Nanobody design against an anti-sigma factor antagonist

The target is an anti-sigma factor antagonist from Myxococcales: MDVQFEQNGGALVVTPRFKRLDAQAAATFRTAVGERVSGARLVVVSLAQVTFIDSSGLAALISVLKRIPAGGQLRLAHANSSVLSLLTLTRLDKVLPSFDTVDKALAG

The starting nanobody, numbered sequentially like the target: QVQLVESGGGLVQPGGSLRLSCAASGSISGFFLVGWYRQAPGEQRESVASMILGDLIIYADSVKGRFTISRDNAKNTVALQMNSLKPEDTAVYYCHALSLSYRGKSQYWGQGTQVTVSS

A model of the two together, with the target as the first chain:
């Protein structure tokens, strides 16, 4: 499972390099990202390559959010319209702010 | 199919409390989200409280600190404790559940229970 990491100042940018954040990808994503976010105050997950997220993928994002230290944030970038609709339907848009680009997500 | 049945609505004075309960015919632990919506006359239905994956809780700003969502997996119920009620809380309250699976998305709604806060 290929997940790219980039440190950008005080933020960690996480880019899954796969199309589906589903049951097959969720556990590996959670593990790969979870260890890296324990020291981060801001994490941005770029969904530029992700076209599909299911309940397992949403649970993985929530798990990562919970591992970020208190006061920190998990922001999403490049979510497509289907993913944005799912975030709204699940109320996760209230706790996972979404931005058009990584640069916008970094600026807040 | 899943059926949701609300109870506990009624008439109460401002500052009072009510506890709503929602009984589900299927297991609530299998839902991605369970929660409560409300709709006042002439308004759109709005989310009041949501419990996601059994532990992440989101409240509407207007009810934070006054309302508490909880669930009882053994009794297969979701509850909404409503304290410090205000006239603007007057609405029909609906139990809501969302199922997400590889086969699709399904939403379930109860028939609603009236809450009236009036002096």
């Amino acid at each position: 499972m290929d997940v790219q990491f980039e440190q950008n100042g005080g933020a960690l940018v996480v880019t899954p390099r796969f199309k589906r954040l589903d049951a097959q990808a969720a556990a590996t994503f959670r593990t790969a990202v979870g260890e890296r976010v324990s020291g981060a105050r801001l994490v941005v997950v770029s969904l530029a390559q992700v076209t599909f997220i299911d309940s397992s993928g949403l649970a993985a994002l929530i798990s990562v959010l919970k591992r970020i230290p208190a006061g920190g944030q998990l922001r999403l970038a490049h979510a497509n319209s289907s993913v944005l609709s799912l975030l709204t339907l699940t109320r996760l848009d209230k706790v996972l702010p979404s931005f058009d680009t990584v640069d916008k997500a970094l600026a807040g | 199919q899943v059926q949701l049945v609300e109870s506990g609505g009624g008439l109460v004075q401002p500052g009072g409390s009510l506890r709503l309960s929602c009984a589900a015919s299927g297991s609530i632990s299998g839902f991605f989200l369970v929660g409560w919506y409300r709709q006042a006359p002439g308004e759109q239905r709005e989310s009041v409280a949501s419990m996601i994956l059994g532990d992440l809780i989101i409240y509407a700003d207007s009810v934070k600190g006054r309302f508490t969502i909880s669930r009882d997996n053994a009794k297969n119920t979701v509850a909404l404790q409503m304290n410090s009620l205000k006239p603007e809380d007057t609405a029909v309250y609906y139990c809501h559940a969302l199922s997400l699976s590889y086969r699709g998305k399904s939403q379930y709604w109860g028939q609603g229970t009236q809450v009236t806060v009036s002096s």

All structures and effects described here come from computation, and none from experiment.

Trial 1. What does I58M, in the binder's CDR2, do to the starting design? Prediction: The replacement is severely damaging. Binder I58 rests against target R91, K94 and V95, whereas the methionine variant cannot be placed on the target with confidence. A compact, branched side chain may fit here in a way that a longer, flexible one cannot. The starting design remains the incumbent, the best so far.

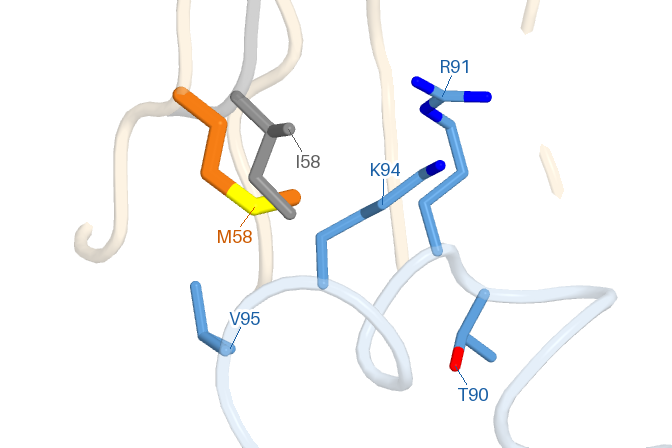
I58M beside target T90, R91, K94 and V95, with the old side chain in gray, the new one in orange and target residues in blue. These views use one predicted model apiece and draw its polar contacts as dashes; the text goes by what most predictions agree on, which may be fewer bonds.

Trial 2. How does K105Q, in CDR3, compare with the incumbent? Prediction: It outperforms the incumbent in silico. The lysine lies against target L86 and L89, while the glutamine keeps only L89. The contacts alone do not explain the gain, though a neutral amide may be easier than a charge to hold beside these helical leucines. K105Q is carried forward.

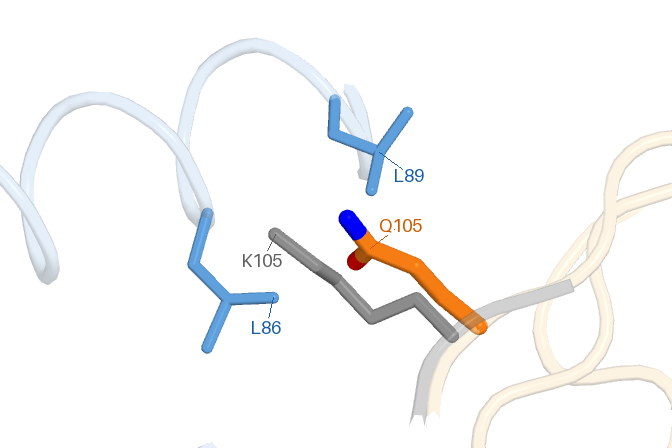
K105Q with target L86 and L89.

Trial 3. What follows from the CDR2 pair I52M/D55S? Prediction: Predicted affinity is far lower. In the incumbent, binder I52 meets target L92 and binder D55 forms a salt bridge with target K66. The variant has no reliable binding orientation. It gives up both a branched side chain and a negative charge, and the trial cannot tell which matters more. Neither replacement is kept.

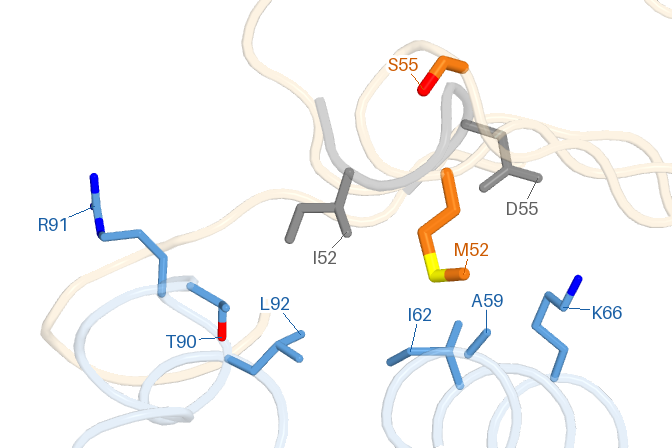
I52M/D55S with target A59, I62, K66, T90, R91 and L92.

Trial 4. What about I52L/G54L in the same loop? Prediction: The pair is predicted to be advantageous. Binder L52 preserves the contact with target L92. Where glycine made no steady contact, binder L54 now lies on target I62 and S63, and its backbone hydrogen-bonds to target K66. Meanwhile, binder L53 loosens from target A59, and the salt bridge from binder D55 is lost. The new coverage of the helix plausibly outweighs these losses, although neither replacement is tested alone. Both enter the incumbent.

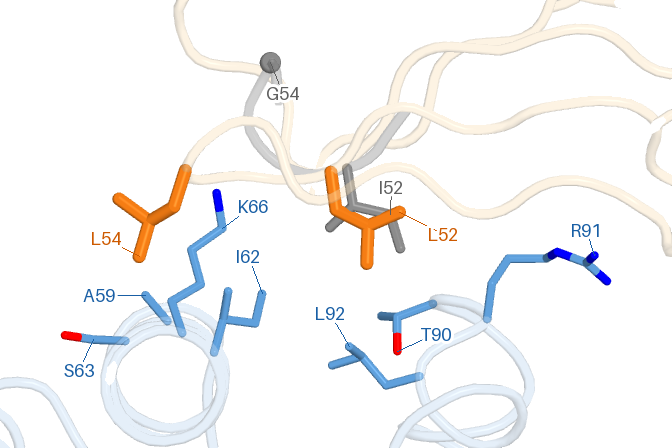
I52L/G54L with target A59, I62, S63, K66, T90, R91 and L92.

Trial 5. How does S29A/L53V/Y102S, with a replacement in each CDR, fare? Prediction: Predicted affinity is higher. Binder L53 only grazes target S55, A59 and I62, whereas the shorter valine settles against A59. Binder positions 29 and 102 make no steady contact before or after, and framework S47 loses its contact with target R91. A snugger fit at position 53 is a reasonable guess, but the credit belongs to the set. All three are carried forward.

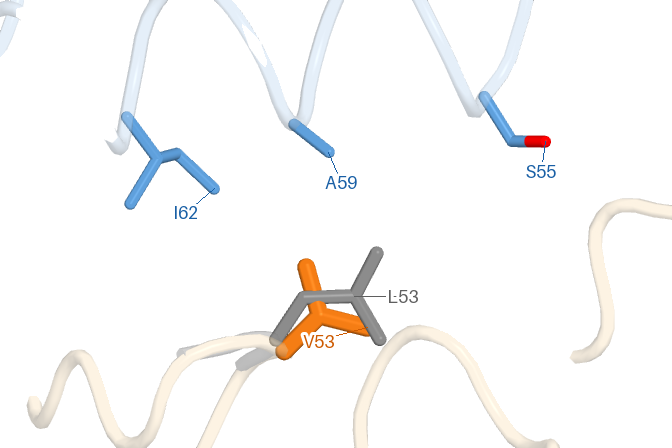
L53V with target S55, A59 and I62.

Trial 6. What happens with L33Y/L54W, in CDR1 and CDR2? Prediction: The variant underperforms badly in silico. Binder L33 touches target T90 and R91, but tyrosine keeps only T90. Tryptophan at binder position 54 meets target L58, A59 and I62, giving up S63 and the hydrogen bond to K66. The whole nanobody shifts: its Y37 and S50 hydrogen-bond to the backbone of target L89 and T90, respectively, and its S47 regains target R91. However, binder L56 leaves target I62, and binder L98 leaves target L89 and T90. The added bulk seems to displace useful hydrophobic contacts, and the pair is dropped.

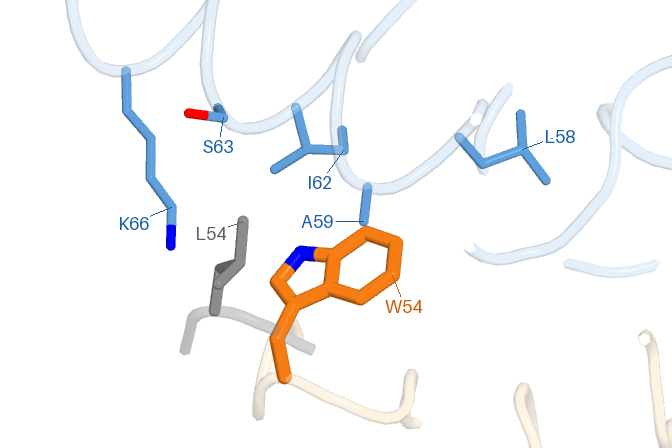
L54W with target L58, A59, I62, S63 and K66.

Trial 7. What is the effect of L52F in CDR2? Prediction: It is predicted to be strongly damaging. The phenylalanine keeps leucine's contact with target L92 and adds T90, but binder L33 and I58 both lose target R91. The ring probably takes up more room than the site offers, so its extra reach comes at its neighbors' expense. Leucine stays.

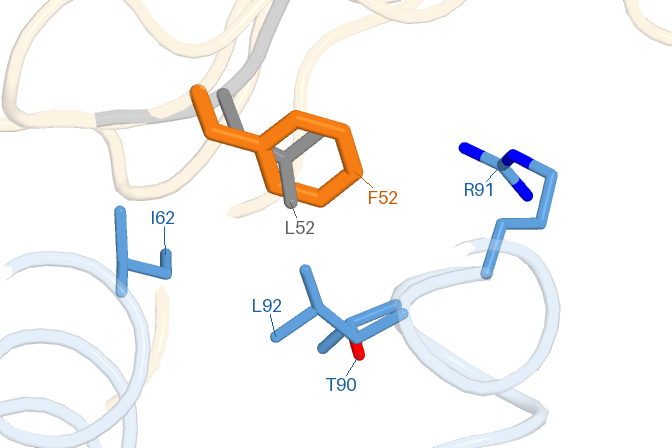
L52F with target I62, T90, R91 and L92.

Trial 8. Where does F32Y/L56F, in CDR1 and CDR2, leave the design? Prediction: Predicted affinity falls far below the incumbent's. Binder F32 spans target S55, L58, T90 and L92, while tyrosine holds only L58 and T90, and binder L33 also loses T90. At binder position 56, phenylalanine extends from target I62 to L65, K66 and V95. A hydroxyl may sit poorly in the largely nonpolar site around position 32, but either replacement could be responsible. The incumbent is unchanged.

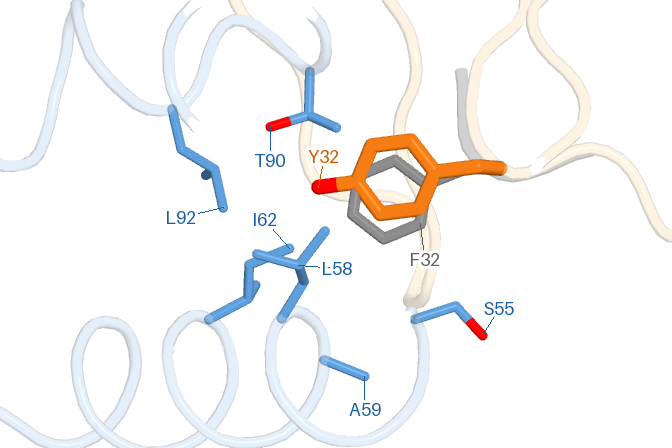
F32Y with target S55, L58, A59, I62, T90 and L92.

Trial 9. How does L54F/Q107R, in CDR2 and CDR3, perform? Prediction: It underperforms in silico. Phenylalanine at binder position 54 keeps target I62 and the backbone hydrogen bond to K66, but trades S63 for A59. Arginine at binder position 107 lies against target L89, which glutamine only brushes, and binder S47 gains contact and a hydrogen bond with target R91. These additions do not explain the decline. The ring may fit the helix less well, or the charge may be unwelcome beside a leucine. Neither is adopted.

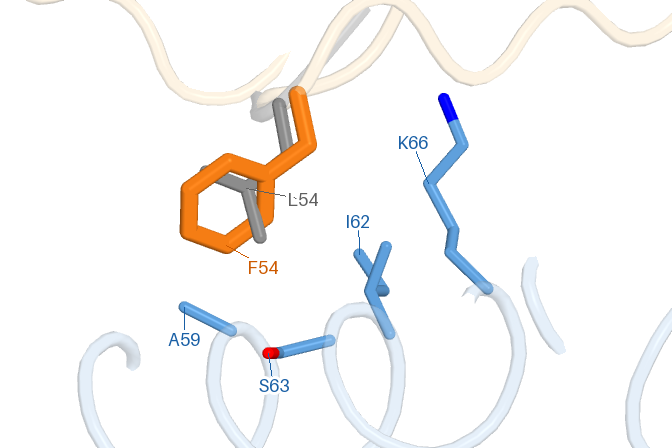
L54F with target A59, I62, S63 and K66.

Trial 10. What does L56W do in CDR2? Prediction: Predicted affinity is lower. The leucine contacts target I62, and tryptophan adds L65 and K66, so no lost contact accounts for the result. Phenylalanine also reaches further here, in the losing pair of trial 8. Together they suggest that a ring at this position touches more of the helix without fitting it better. The incumbent keeps L56.

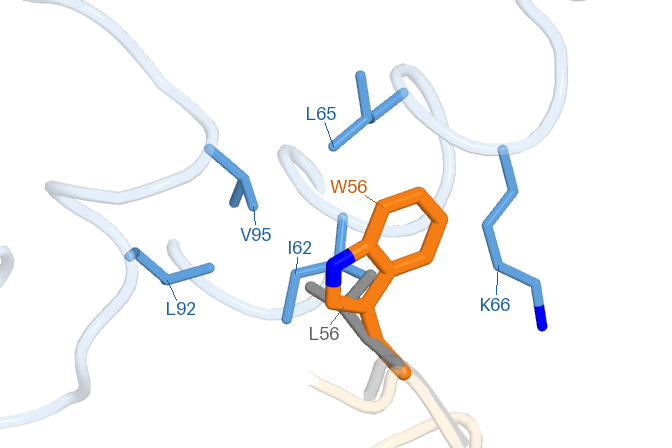
L56W with target I62, L65, K66, L92 and V95.

Trial 11. How does Q105L in CDR3 compare? Prediction: The replacement is predicted to be damaging. Leucine meets target L89 just as glutamine does, but binder L98 loses target T90. Since glutamine beats both lysine and leucine, this position may prefer a neutral, polar side chain that leaves the nearby packing undisturbed. Q105 is retained.

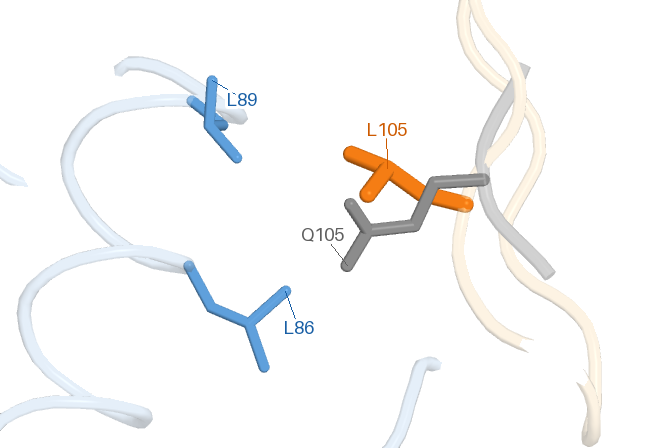
Q105L with target L86 and L89.

Trial 12. What comes of L52N in CDR2? Prediction: It underperforms the incumbent by a wide margin in silico. Leucine sits firmly against target L92, whereas asparagine only skims I62 and L92. A polar amide is costly to take out of water, and these hydrophobic side chains offer no hydrogen bond in return, which probably explains the loss. The replacement is discarded.

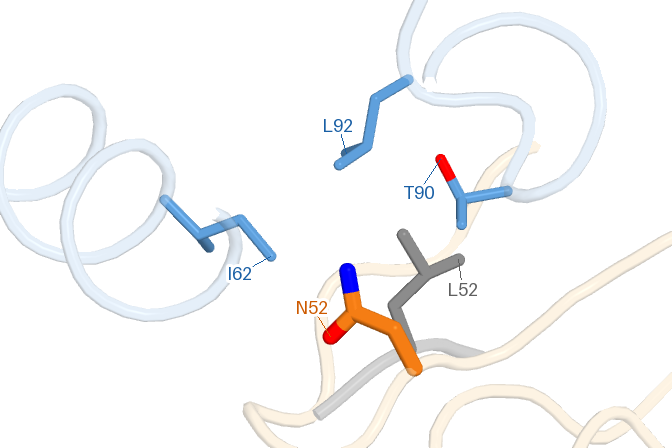
L52N with target I62, T90 and L92.

Trial 13. And F32Y/L98S, in CDR1 and CDR3? Prediction: The pair is predicted to be highly damaging. In the incumbent, binder F32 covers target S55, L58, T90 and L92, and binder L98 covers target L89 and T90. The variant yields no trustworthy complex. Both replacements add polarity around target T90, and serine also removes much nonpolar surface. F32Y again accompanies a large loss, but it is never isolated. The incumbent stands.

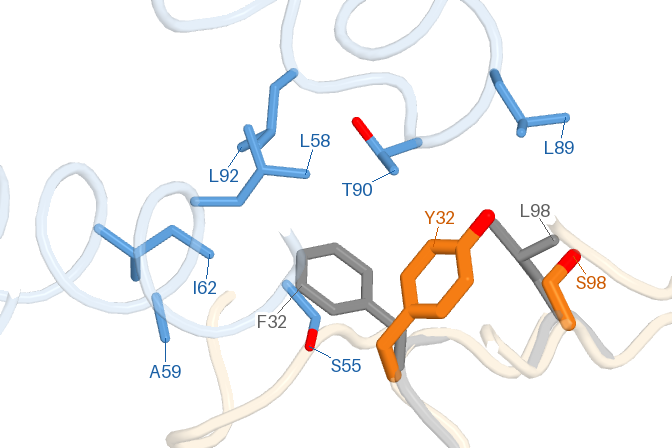
F32Y/L98S laid onto the earlier design's pose, with target S55, L58, A59, I62, L89, T90 and L92.

Trial 14. What results from L33I/S50Q/D55Y, across CDR1 and CDR2? Prediction: Predicted affinity is much lower. Beforehand, binder L33 lies against target T90 and R91, while binder S50 and D55 only brush target R91 and K66, respectively. Afterward, the docking is too uncertain for contacts to be read. Altered branching at 33 or extra bulk at 50 or 55 could each upset the fit. None is carried forward.

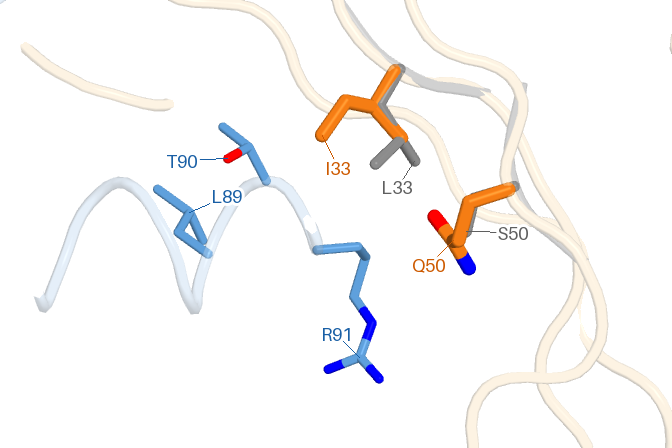
L33I/S50Q laid onto the earlier design's pose, with target L89, T90 and R91.

Trial 15. How does L52T fare in CDR2? Prediction: The variant underperforms in silico. Leucine's solid contact with target L92 gives way to glancing ones with I62, T90 and L92, although binder S47 regains target R91. Threonine is probably too short and polar to fill the site. It costs less than asparagine, perhaps because it retains a methyl group. L52 remains.

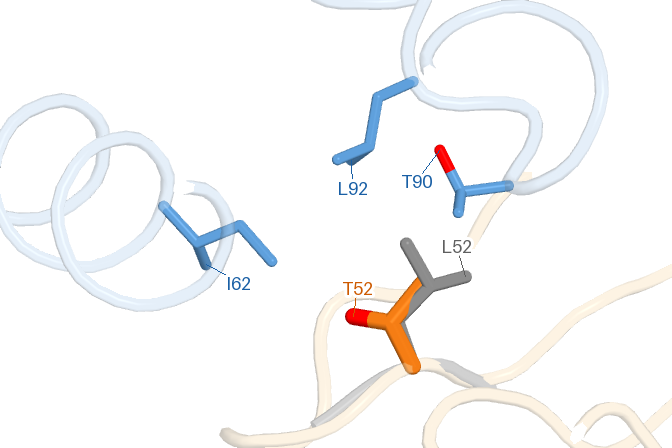
L52T with target I62, T90 and L92.

Trial 16. What does S99R do in CDR3? Prediction: It is predicted to be tolerated, with affinity about the same. Neither serine nor arginine makes steady contact with the target, which probably explains why such a different side chain matters so little. With no clear gain, the incumbent keeps S99.

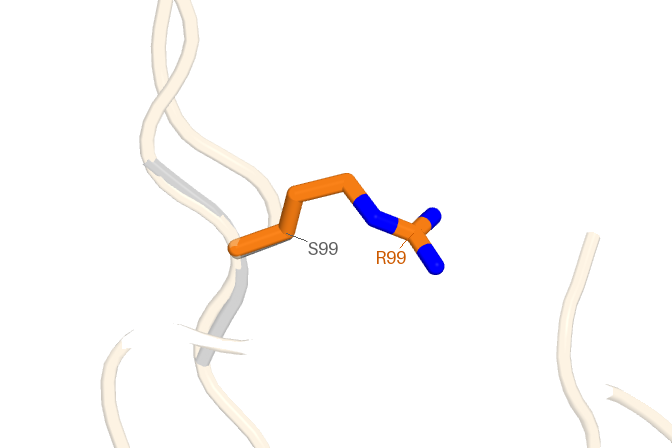
S99R, with no target residue close enough to be drawn.

The best design overall carries S29A/I52L/L53V/G54L/Y102S/K105Q, has a confidently modelled interface and far outperforms the starting nanobody in silico: QVQLVESGGGLVQPGGSLRLSCAASGSIAGFFLVGWYRQAPGEQRESVASMLVLDLIIYADSVKGRFTISRDNAKNTVALQMNSLKPEDTAVYYCHALSLSSRGQSQYWGQGTQVTVSS

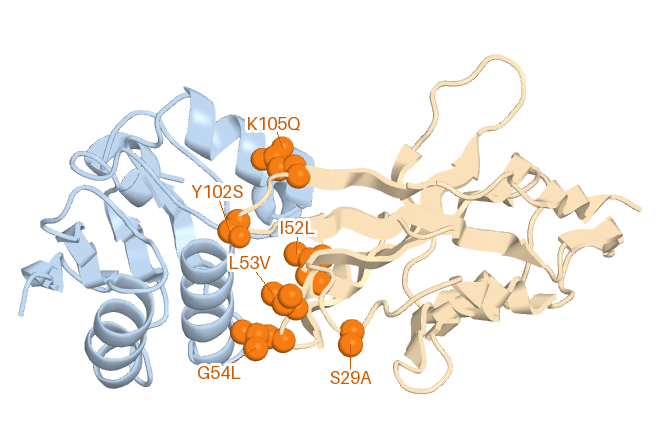
The whole final complex, with the target in pale blue, the binder in pale orange and the side chains that differ from the start as orange spheres.

What does this target want from a binder? The predictions favor closely fitted, mostly aliphatic side chains over its helical surface. In CDR2, they favor leucine at binder position 52 against target L92, with aromatic and polar alternatives both doing worse. Binder V53 meets target A59, L54 covers target I62 and S63 while its backbone bonds to K66, L56 adds to the contact with I62, and I58 rests on target R91 and V95.

Binder F32 supplies the aromatic contact across target S55, L58, T90 and L92. Binder L33 meets target T90 and R91, and binder L98 meets target L89 and T90. These three are replaced only in combinations, and binder L100, on target S55, is untested, so their individual needs are less certain. Beside target L89, the predictions favor neutral, polar glutamine at binder position 105.

They disfavor methionine at binder position 58, rings at 52 and 56 and, more tentatively, rings at 54 and added polarity at 32 and 98. The starting salt bridge to target K66 appears dispensable once L52 and L54 are in place. Throughout, the predictions favor a side chain that fits with its neighbors over one that merely reaches more of the target.